# Fitting a minibinder to a WXG100 family protein

The binder covers a mostly helical surface of a WXG100 family type VII secretion target from Bacillota, where aliphatic and aromatic side chains lie among charged and polar ones. All structures, and all judgments of whether an edit helps binding, are computed rather than measured.

Target sequence: MAQIQISSEDVMAYSKQVDAYANEIRTVFNEIESRMYYVESIWQSPASKHFMEEFQTLNPAMMSYLDTLARFSTYLHQTANLYQENEQCLMSHE

Starting binder: MEEVIKELKALSDRLMEILERFDKEAYRKLSDALDELKASGASPEEIVFGFFRAVARFFSELEER

In silico complex, binder last:
């Protein structure tokens, strides 16, 4: 007996949740970047320069993460299409 | 400056709320990192920036999860 009953609608809903999550994260990152550049423009000290150097490692990590989320969402969308085809077969056996 | 740090802290809180809903393991690990920074006696600026450094490290090492 199946221990997990996953439908194409469940997978598609999860894909949409991943997209919404990615959009929320992207919005937060954009604001963080804006504030960090503002700090750099008004706070010229050894401490602020050190922070901005470390912040440079954050930006590529966040871009990579957002790219990973986009790829995962695409995978889920494609998987949902496969499940939808299989689900329609299963529903015809009612 | 203090206003900007406060805004950055609010953004970090918003990020953590998102993670709590989507990835509780990430939330827990980053919350531990935040607690460690606070316990070290770091300044508010150092806590905020150190947290985002921990975020970068965590997301760079996702396959270790």

The binder meets this surface mainly through helices 1 and 3. Each variant is made from, and compared with, the parent sequence, meaning the best design so far.

## p.Leu15Val

Leu15, in binder helix 1, grazes target Ile25 and Val28. With valine introduced, predicted affinity falls, and leucine stays. The variant cannot be placed reliably on the target; valine's shorter reach or lower helix propensity may be responsible.

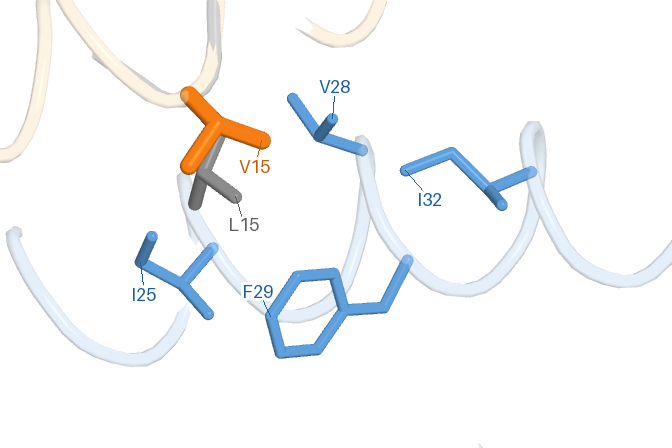
The p.Leu15Val edit, old side chain gray and new orange, beside target Ile25, Val28, Phe29 and Ile32 in blue. Throughout, dashed lines are the polar contacts of just the one model drawn; the text goes by what most predictions agree on, which may be fewer bonds.

## p.Leu19Tyr

One turn along, binder Leu19 rests against target Tyr21. Calculations indicate that tyrosine disfavors complex formation, so it is dropped. No dependable binding geometry emerges, but a bulky, polar-tipped ring may fit less well than leucine.

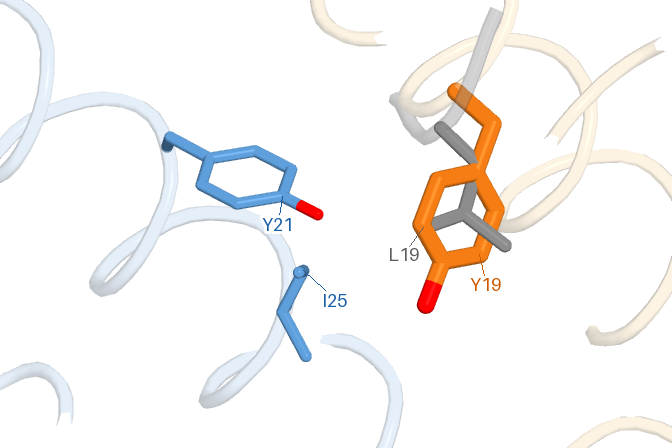
The p.Leu19Tyr edit beside target Tyr21 and Ile25.

## p.Phe52Tyr

Phe52, in binder helix 3, contacts target Ile32. The variant's predicted engagement intensifies greatly, and it becomes the parent sequence. Tyr52 keeps that contact and adds target Phe55 and Leu58. No hydrogen bond to the target appears, so the benefit probably comes from a better-seated ring.

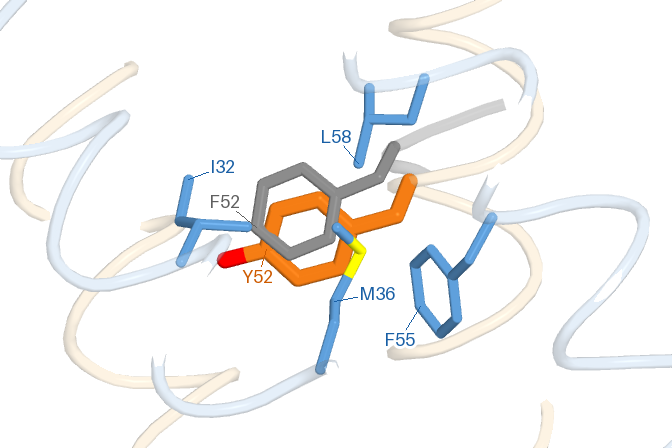
The p.Phe52Tyr edit among target Ile32, Met36, Phe55 and Leu58.

## p.Phe22Asn/p.Ser60Asn

Binder Phe22, in helix 1, lies against target Val18, Tyr21 and Leu69, while binder Ser60, in helix 3, brushes target Ala61. With both edits introduced, predicted affinity rises, and both are carried forward. Asn22 retains only target Tyr21, whereas Asn60 meets target Thr57 and hydrogen-bonds to it. That bond may outweigh the lost packing, but neither edit can be credited alone.

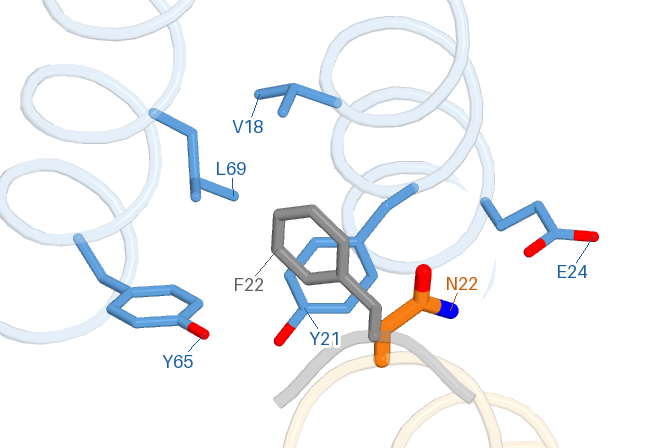
The p.Phe22Asn edit near target Val18, Tyr21 and Leu69.

## p.Glu7Lys/p.Leu19Phe

In binder helix 1, Glu7 forms a salt bridge with target Arg35, and Leu19 now only skims target Tyr21 and Ile25. Calculations indicate that the pair strongly disfavors complex formation, and it is discarded. The variant has no trustworthy placement. Lysine may repel the arginine, and phenylalanine may fit poorly, as tyrosine seems to.

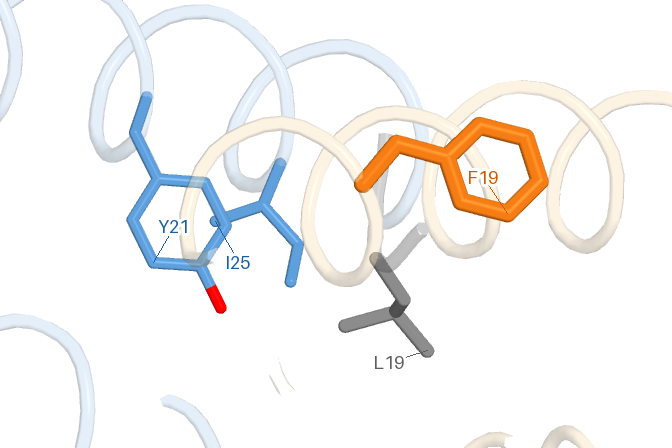
The p.Leu19Phe edit, overlaid on the parent pose, with target Tyr21 and Ile25.

## p.Phe59Asp

Phe59, in binder helix 3, nestles against target Leu58, Met62 and Tyr65. The variant's predicted engagement fades sharply, so phenylalanine stays. The modelled complex is uncertain, but aspartate presumably sacrifices ring packing and brings a charge, costly to strip of water, to a hydrophobic patch.

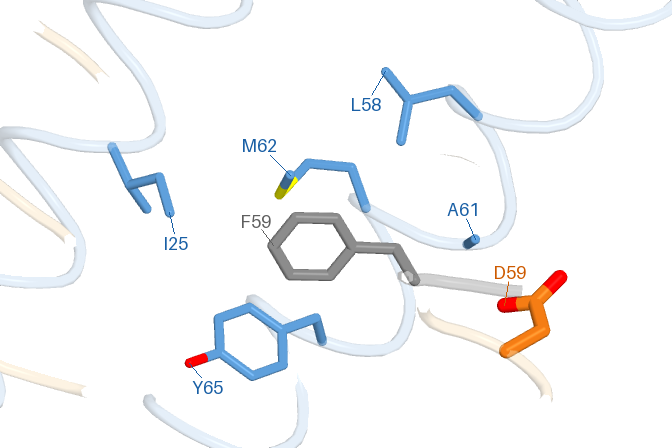
The p.Phe59Asp edit, overlaid on the parent pose, with target Leu58, Met62 and Tyr65.

## p.Asn60Ile

Binder Asn60 hydrogen-bonds to target Thr57. With isoleucine introduced, computed affinity falls steeply, and asparagine is retained. Ile60 leans on target Ala61 instead. Its side chain cannot hydrogen-bond, which suggests that the polar contact is worth more here than added hydrophobic surface.

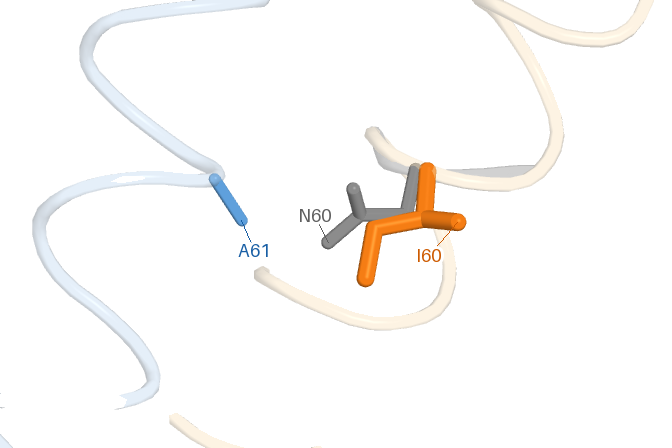
The p.Asn60Ile edit near target Ala61, with the parent overlaid on the variant's pose.

## p.Phe59Gln

A neutral amide replaces the binder ring that contacts target Leu58, Met62 and Tyr65. Calculations indicate that this strongly disfavors complex formation, and the parent sequence stands. Gln59 touches target Ala61, Ser64 and Tyr65 and hydrogen-bonds to Ser64, but leaves Leu58 and Met62. The new bond apparently cannot repay the lost hydrophobic packing.

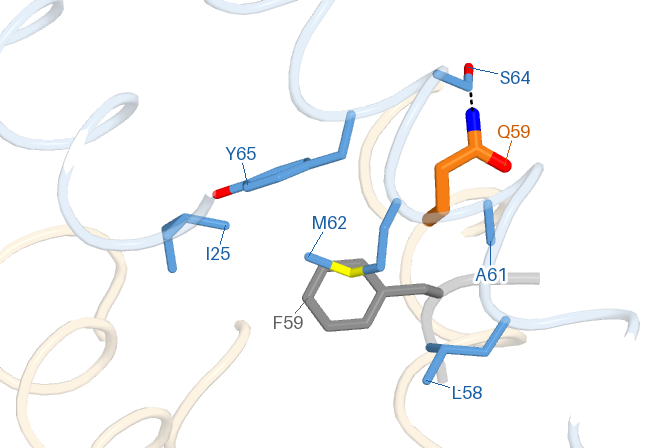
The p.Phe59Gln edit among target Leu58, Met62, Ser64 and Tyr65.

## p.Leu19Glu

Binder Leu19 sits at the fringe of target Tyr21 and Ile25. The glutamate variant's predicted engagement fades sharply, and leucine remains. No reliable complex is available to explain so large a loss. Since charge and rings both fare poorly, this site may need a moderately sized aliphatic group.

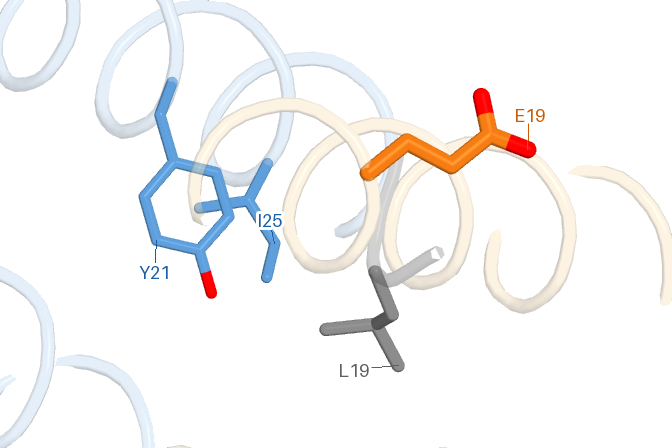
The p.Leu19Glu edit, overlaid on the parent pose, with target Tyr21 and Ile25.

## p.Met1Glu

Met1, in the binder's N-terminal loop, covers target Val39, Ile42 and Trp43. With glutamate introduced, predicted affinity falls, and the edit is dropped. Glu1 makes only glancing contact with target Trp43, probably because a carboxylate suits this nonpolar patch less than flexible, hydrophobic methionine.

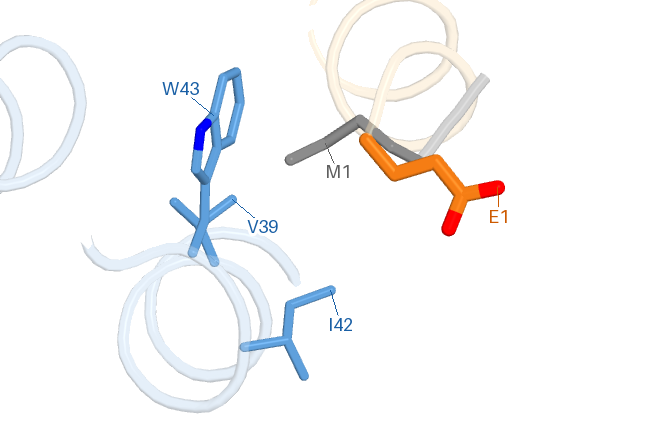
The p.Met1Glu edit beside target Val39, Ile42 and Trp43.

## p.Asn22Asp/p.Ala56Ser

Binder Asn22 contacts target Tyr21, and Ala56, in binder helix 3, lightly touches target Glu54, Phe55, Thr57 and Leu58. Calculations indicate that the pair strongly disfavors complex formation, so neither is kept. Asp22 still meets target Tyr21 but lies near the like-charged Glu24. Ser56 contacts target Leu58, hydrogen-bonding to its backbone and to Thr57. Repulsion may outweigh these bonds, or serine may destabilize the helix.

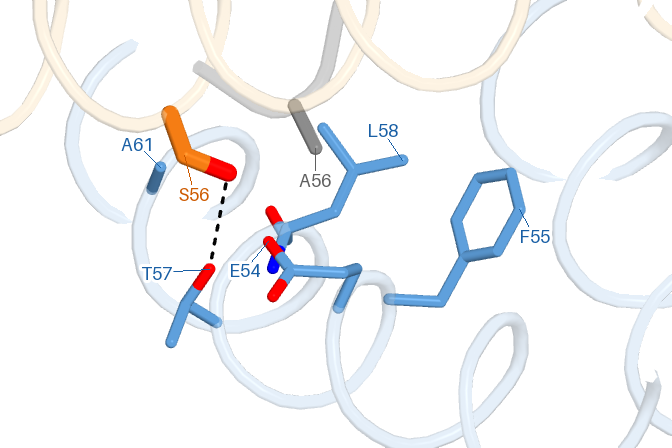
The p.Ala56Ser edit near target Glu54, Phe55, Thr57 and Leu58.

## p.Ile18Tyr/p.Phe59Met

Ile18, in binder helix 1, fits among target Tyr21, Glu24, Ile25 and Val28; binder Phe59 meets target Leu58, Met62 and Tyr65. The variant's predicted engagement fades greatly, and it is set aside. Its placement is unresolved. Tyrosine may crowd its site, methionine may cover less than the ring it replaces, or both.

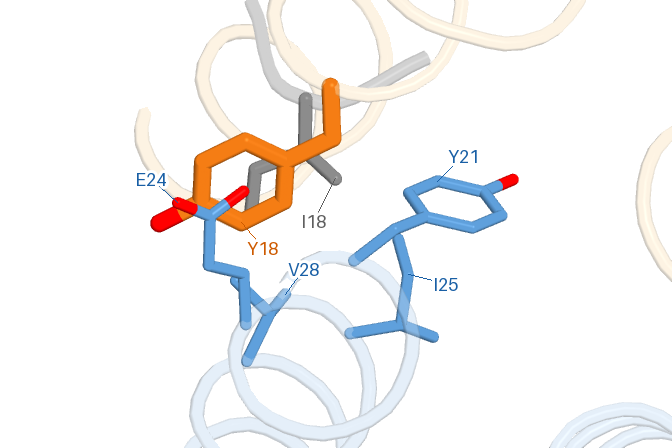
The p.Ile18Tyr edit among target Tyr21, Glu24, Ile25 and Val28.

## p.Arg53Leu

Arg53, in binder helix 3, lies along target Glu54 and forms a salt bridge with it. With leucine introduced, predicted affinity rises, and the edit joins the parent sequence. Leu53 loses the bridge but contacts target Phe51 and Phe55 as well as Glu54. Covering these rings plausibly repays more than a charge pair that competes with water.

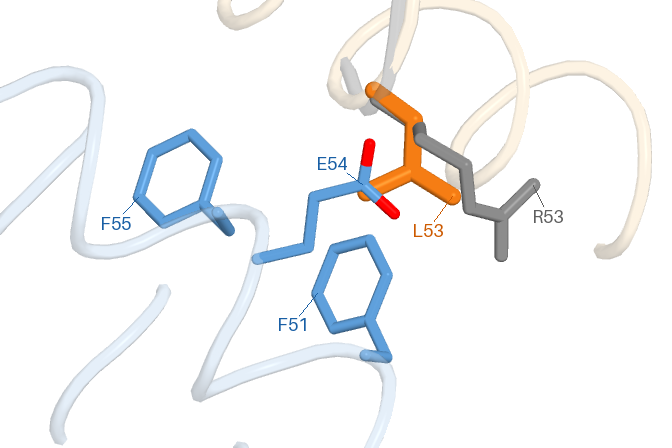
The p.Arg53Leu edit beside target Phe51, Glu54 and Phe55.

## p.Tyr52Gln

Binder Tyr52 now sits against target Ile32, Met36 and Phe55. Calculations indicate that glutamine strongly disfavors complex formation, so tyrosine stays. Gln52 keeps the first two contacts but loses target Phe55, suggesting that a polar tip is no substitute for a ring spanning the site.

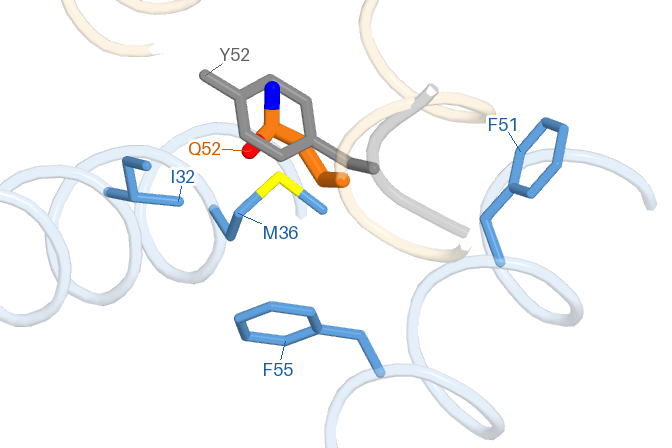
The p.Tyr52Gln edit among target Ile32, Met36, Phe51 and Phe55.

## p.Phe49His

Phe49, in binder helix 3, is surrounded by target Met36, Val39, Trp43 and Phe51. The variant's modelled engagement fades sharply, and phenylalanine is kept. His49 retains only target Phe51; its smaller, more polar ring probably fills this hydrophobic site poorly.

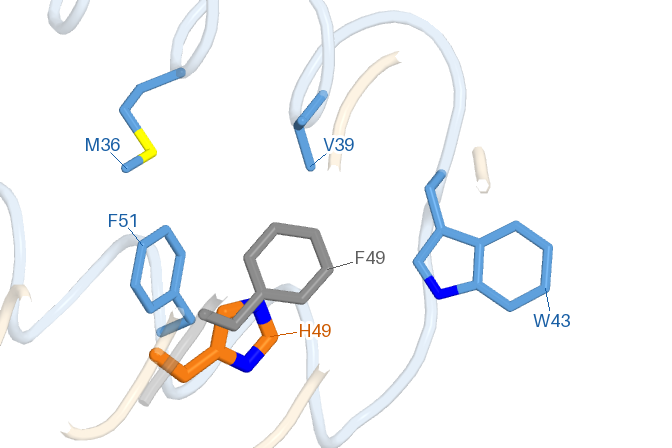
The p.Phe49His edit among target Met36, Val39, Trp43 and Phe51.

## p.Val55Met

Val55, in binder helix 3, touches target Leu58. With methionine introduced, predicted affinity holds roughly steady, and valine remains. Met55 only brushes that leucine, so the extra length appears to add no useful packing.

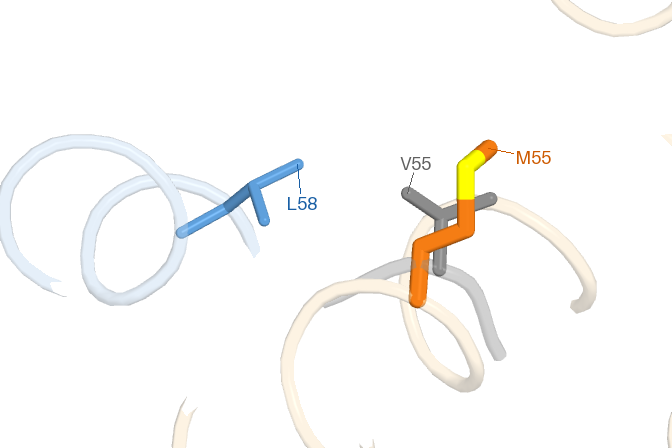
The p.Val55Met edit beside target Leu58.

## p.Ile18His/p.Asn22Arg

Binder Ile18 contacts target Tyr21, Glu24, Ile25 and Val28, and binder Asn22 shares that tyrosine. Calculations indicate that the pair strongly disfavors complex formation, and it is rejected. No credible arrangement emerges. Losing isoleucine's aliphatic surface would fit both variants at position 18, although each carries a second edit.

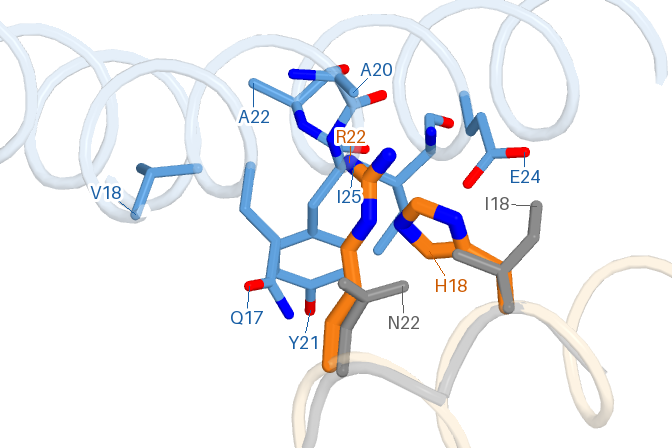
The p.Ile18His/p.Asn22Arg edits, overlaid on the parent pose, with target Val18, Tyr21, Glu24 and Ile25.

## p.Leu53Val

Binder Leu53 lies against target Phe51, Glu54 and Phe55. The variant's predicted engagement remains about steady, and leucine is retained. Val53 loses target Phe55 but keeps the other two. Leucine's advantage over arginine may therefore owe more to nonpolar contact with target Phe51 than to reaching Phe55.

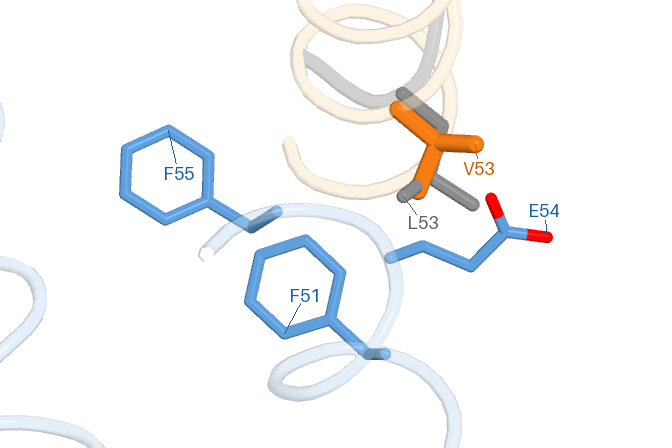
The p.Leu53Val edit beside target Phe51, Glu54 and Phe55.

## p.Glu7Ala/p.Arg14Gln

In binder helix 1, Glu7 and Arg14 form salt bridges with target Arg35 and Glu31 respectively, and Arg14 also touches target Val28. With both edits introduced, predicted affinity falls steeply, and the parent sequence stands. The variant cannot be positioned with confidence. Removing both charge pairs is a plausible cause, though their separate contributions are unknown.

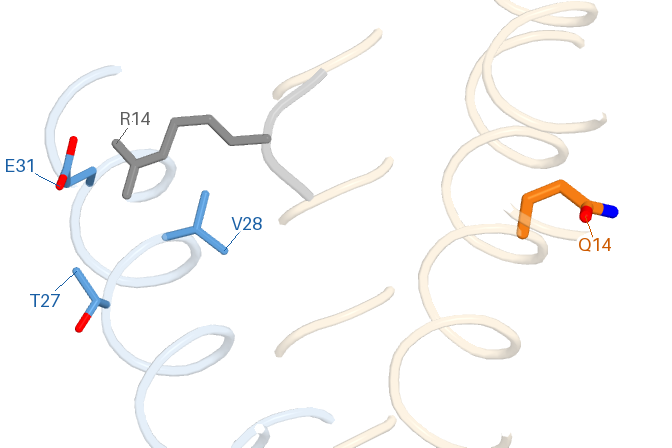
The p.Arg14Gln edit, overlaid on the parent pose, with target Thr27, Val28 and Glu31.

## The design with p.Phe22Asn/p.Phe52Tyr/p.Arg53Leu/p.Ser60Asn

The best design overall carries these four edits. Its interface is confidently modelled, and its predicted binding is far better than that of the starting binder.

Final binder: MEEVIKELKALSDRLMEILERNDKEAYRKLSDALDELKASGASPEEIVFGFYLAVARFFNELEER

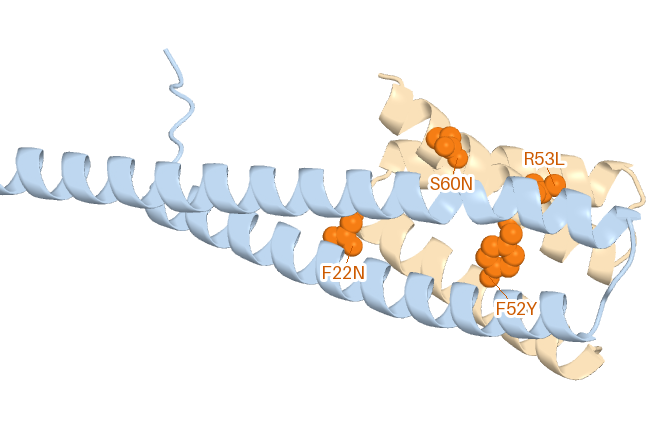
The whole final complex, with the target pale blue, the binder pale orange and side chains that differ from the start as orange spheres.

## What this target wants from a binder

The predictions favor an aromatic face on binder helix 3: Phe49 against target Met36, Val39, Trp43 and Phe51; Tyr52 against target Ile32, Met36 and Phe55; and Phe59 against target Leu58, Met62 and Tyr65. Binder position 53 accepts leucine or valine, and position 55 valine or methionine. At position 60, asparagine bonded to target Thr57 is much preferred to isoleucine.

Toward the binder's N terminus, the predictions favor nonpolar Met1, Leu15 and Leu19. Paired edits give less direct support for keeping binder Ile18 and Asn22, and the salt bridges from Glu7 and Arg14 to target Arg35 and Glu31.

The calculations argue against smaller polar replacements for the three rings, glutamate at binder position 1 or 19, a ring at 19 and, more tentatively, like charges near target Glu24 or Arg35. An extra hydrogen bond is not expected to help when it costs the packing of an aromatic anchor.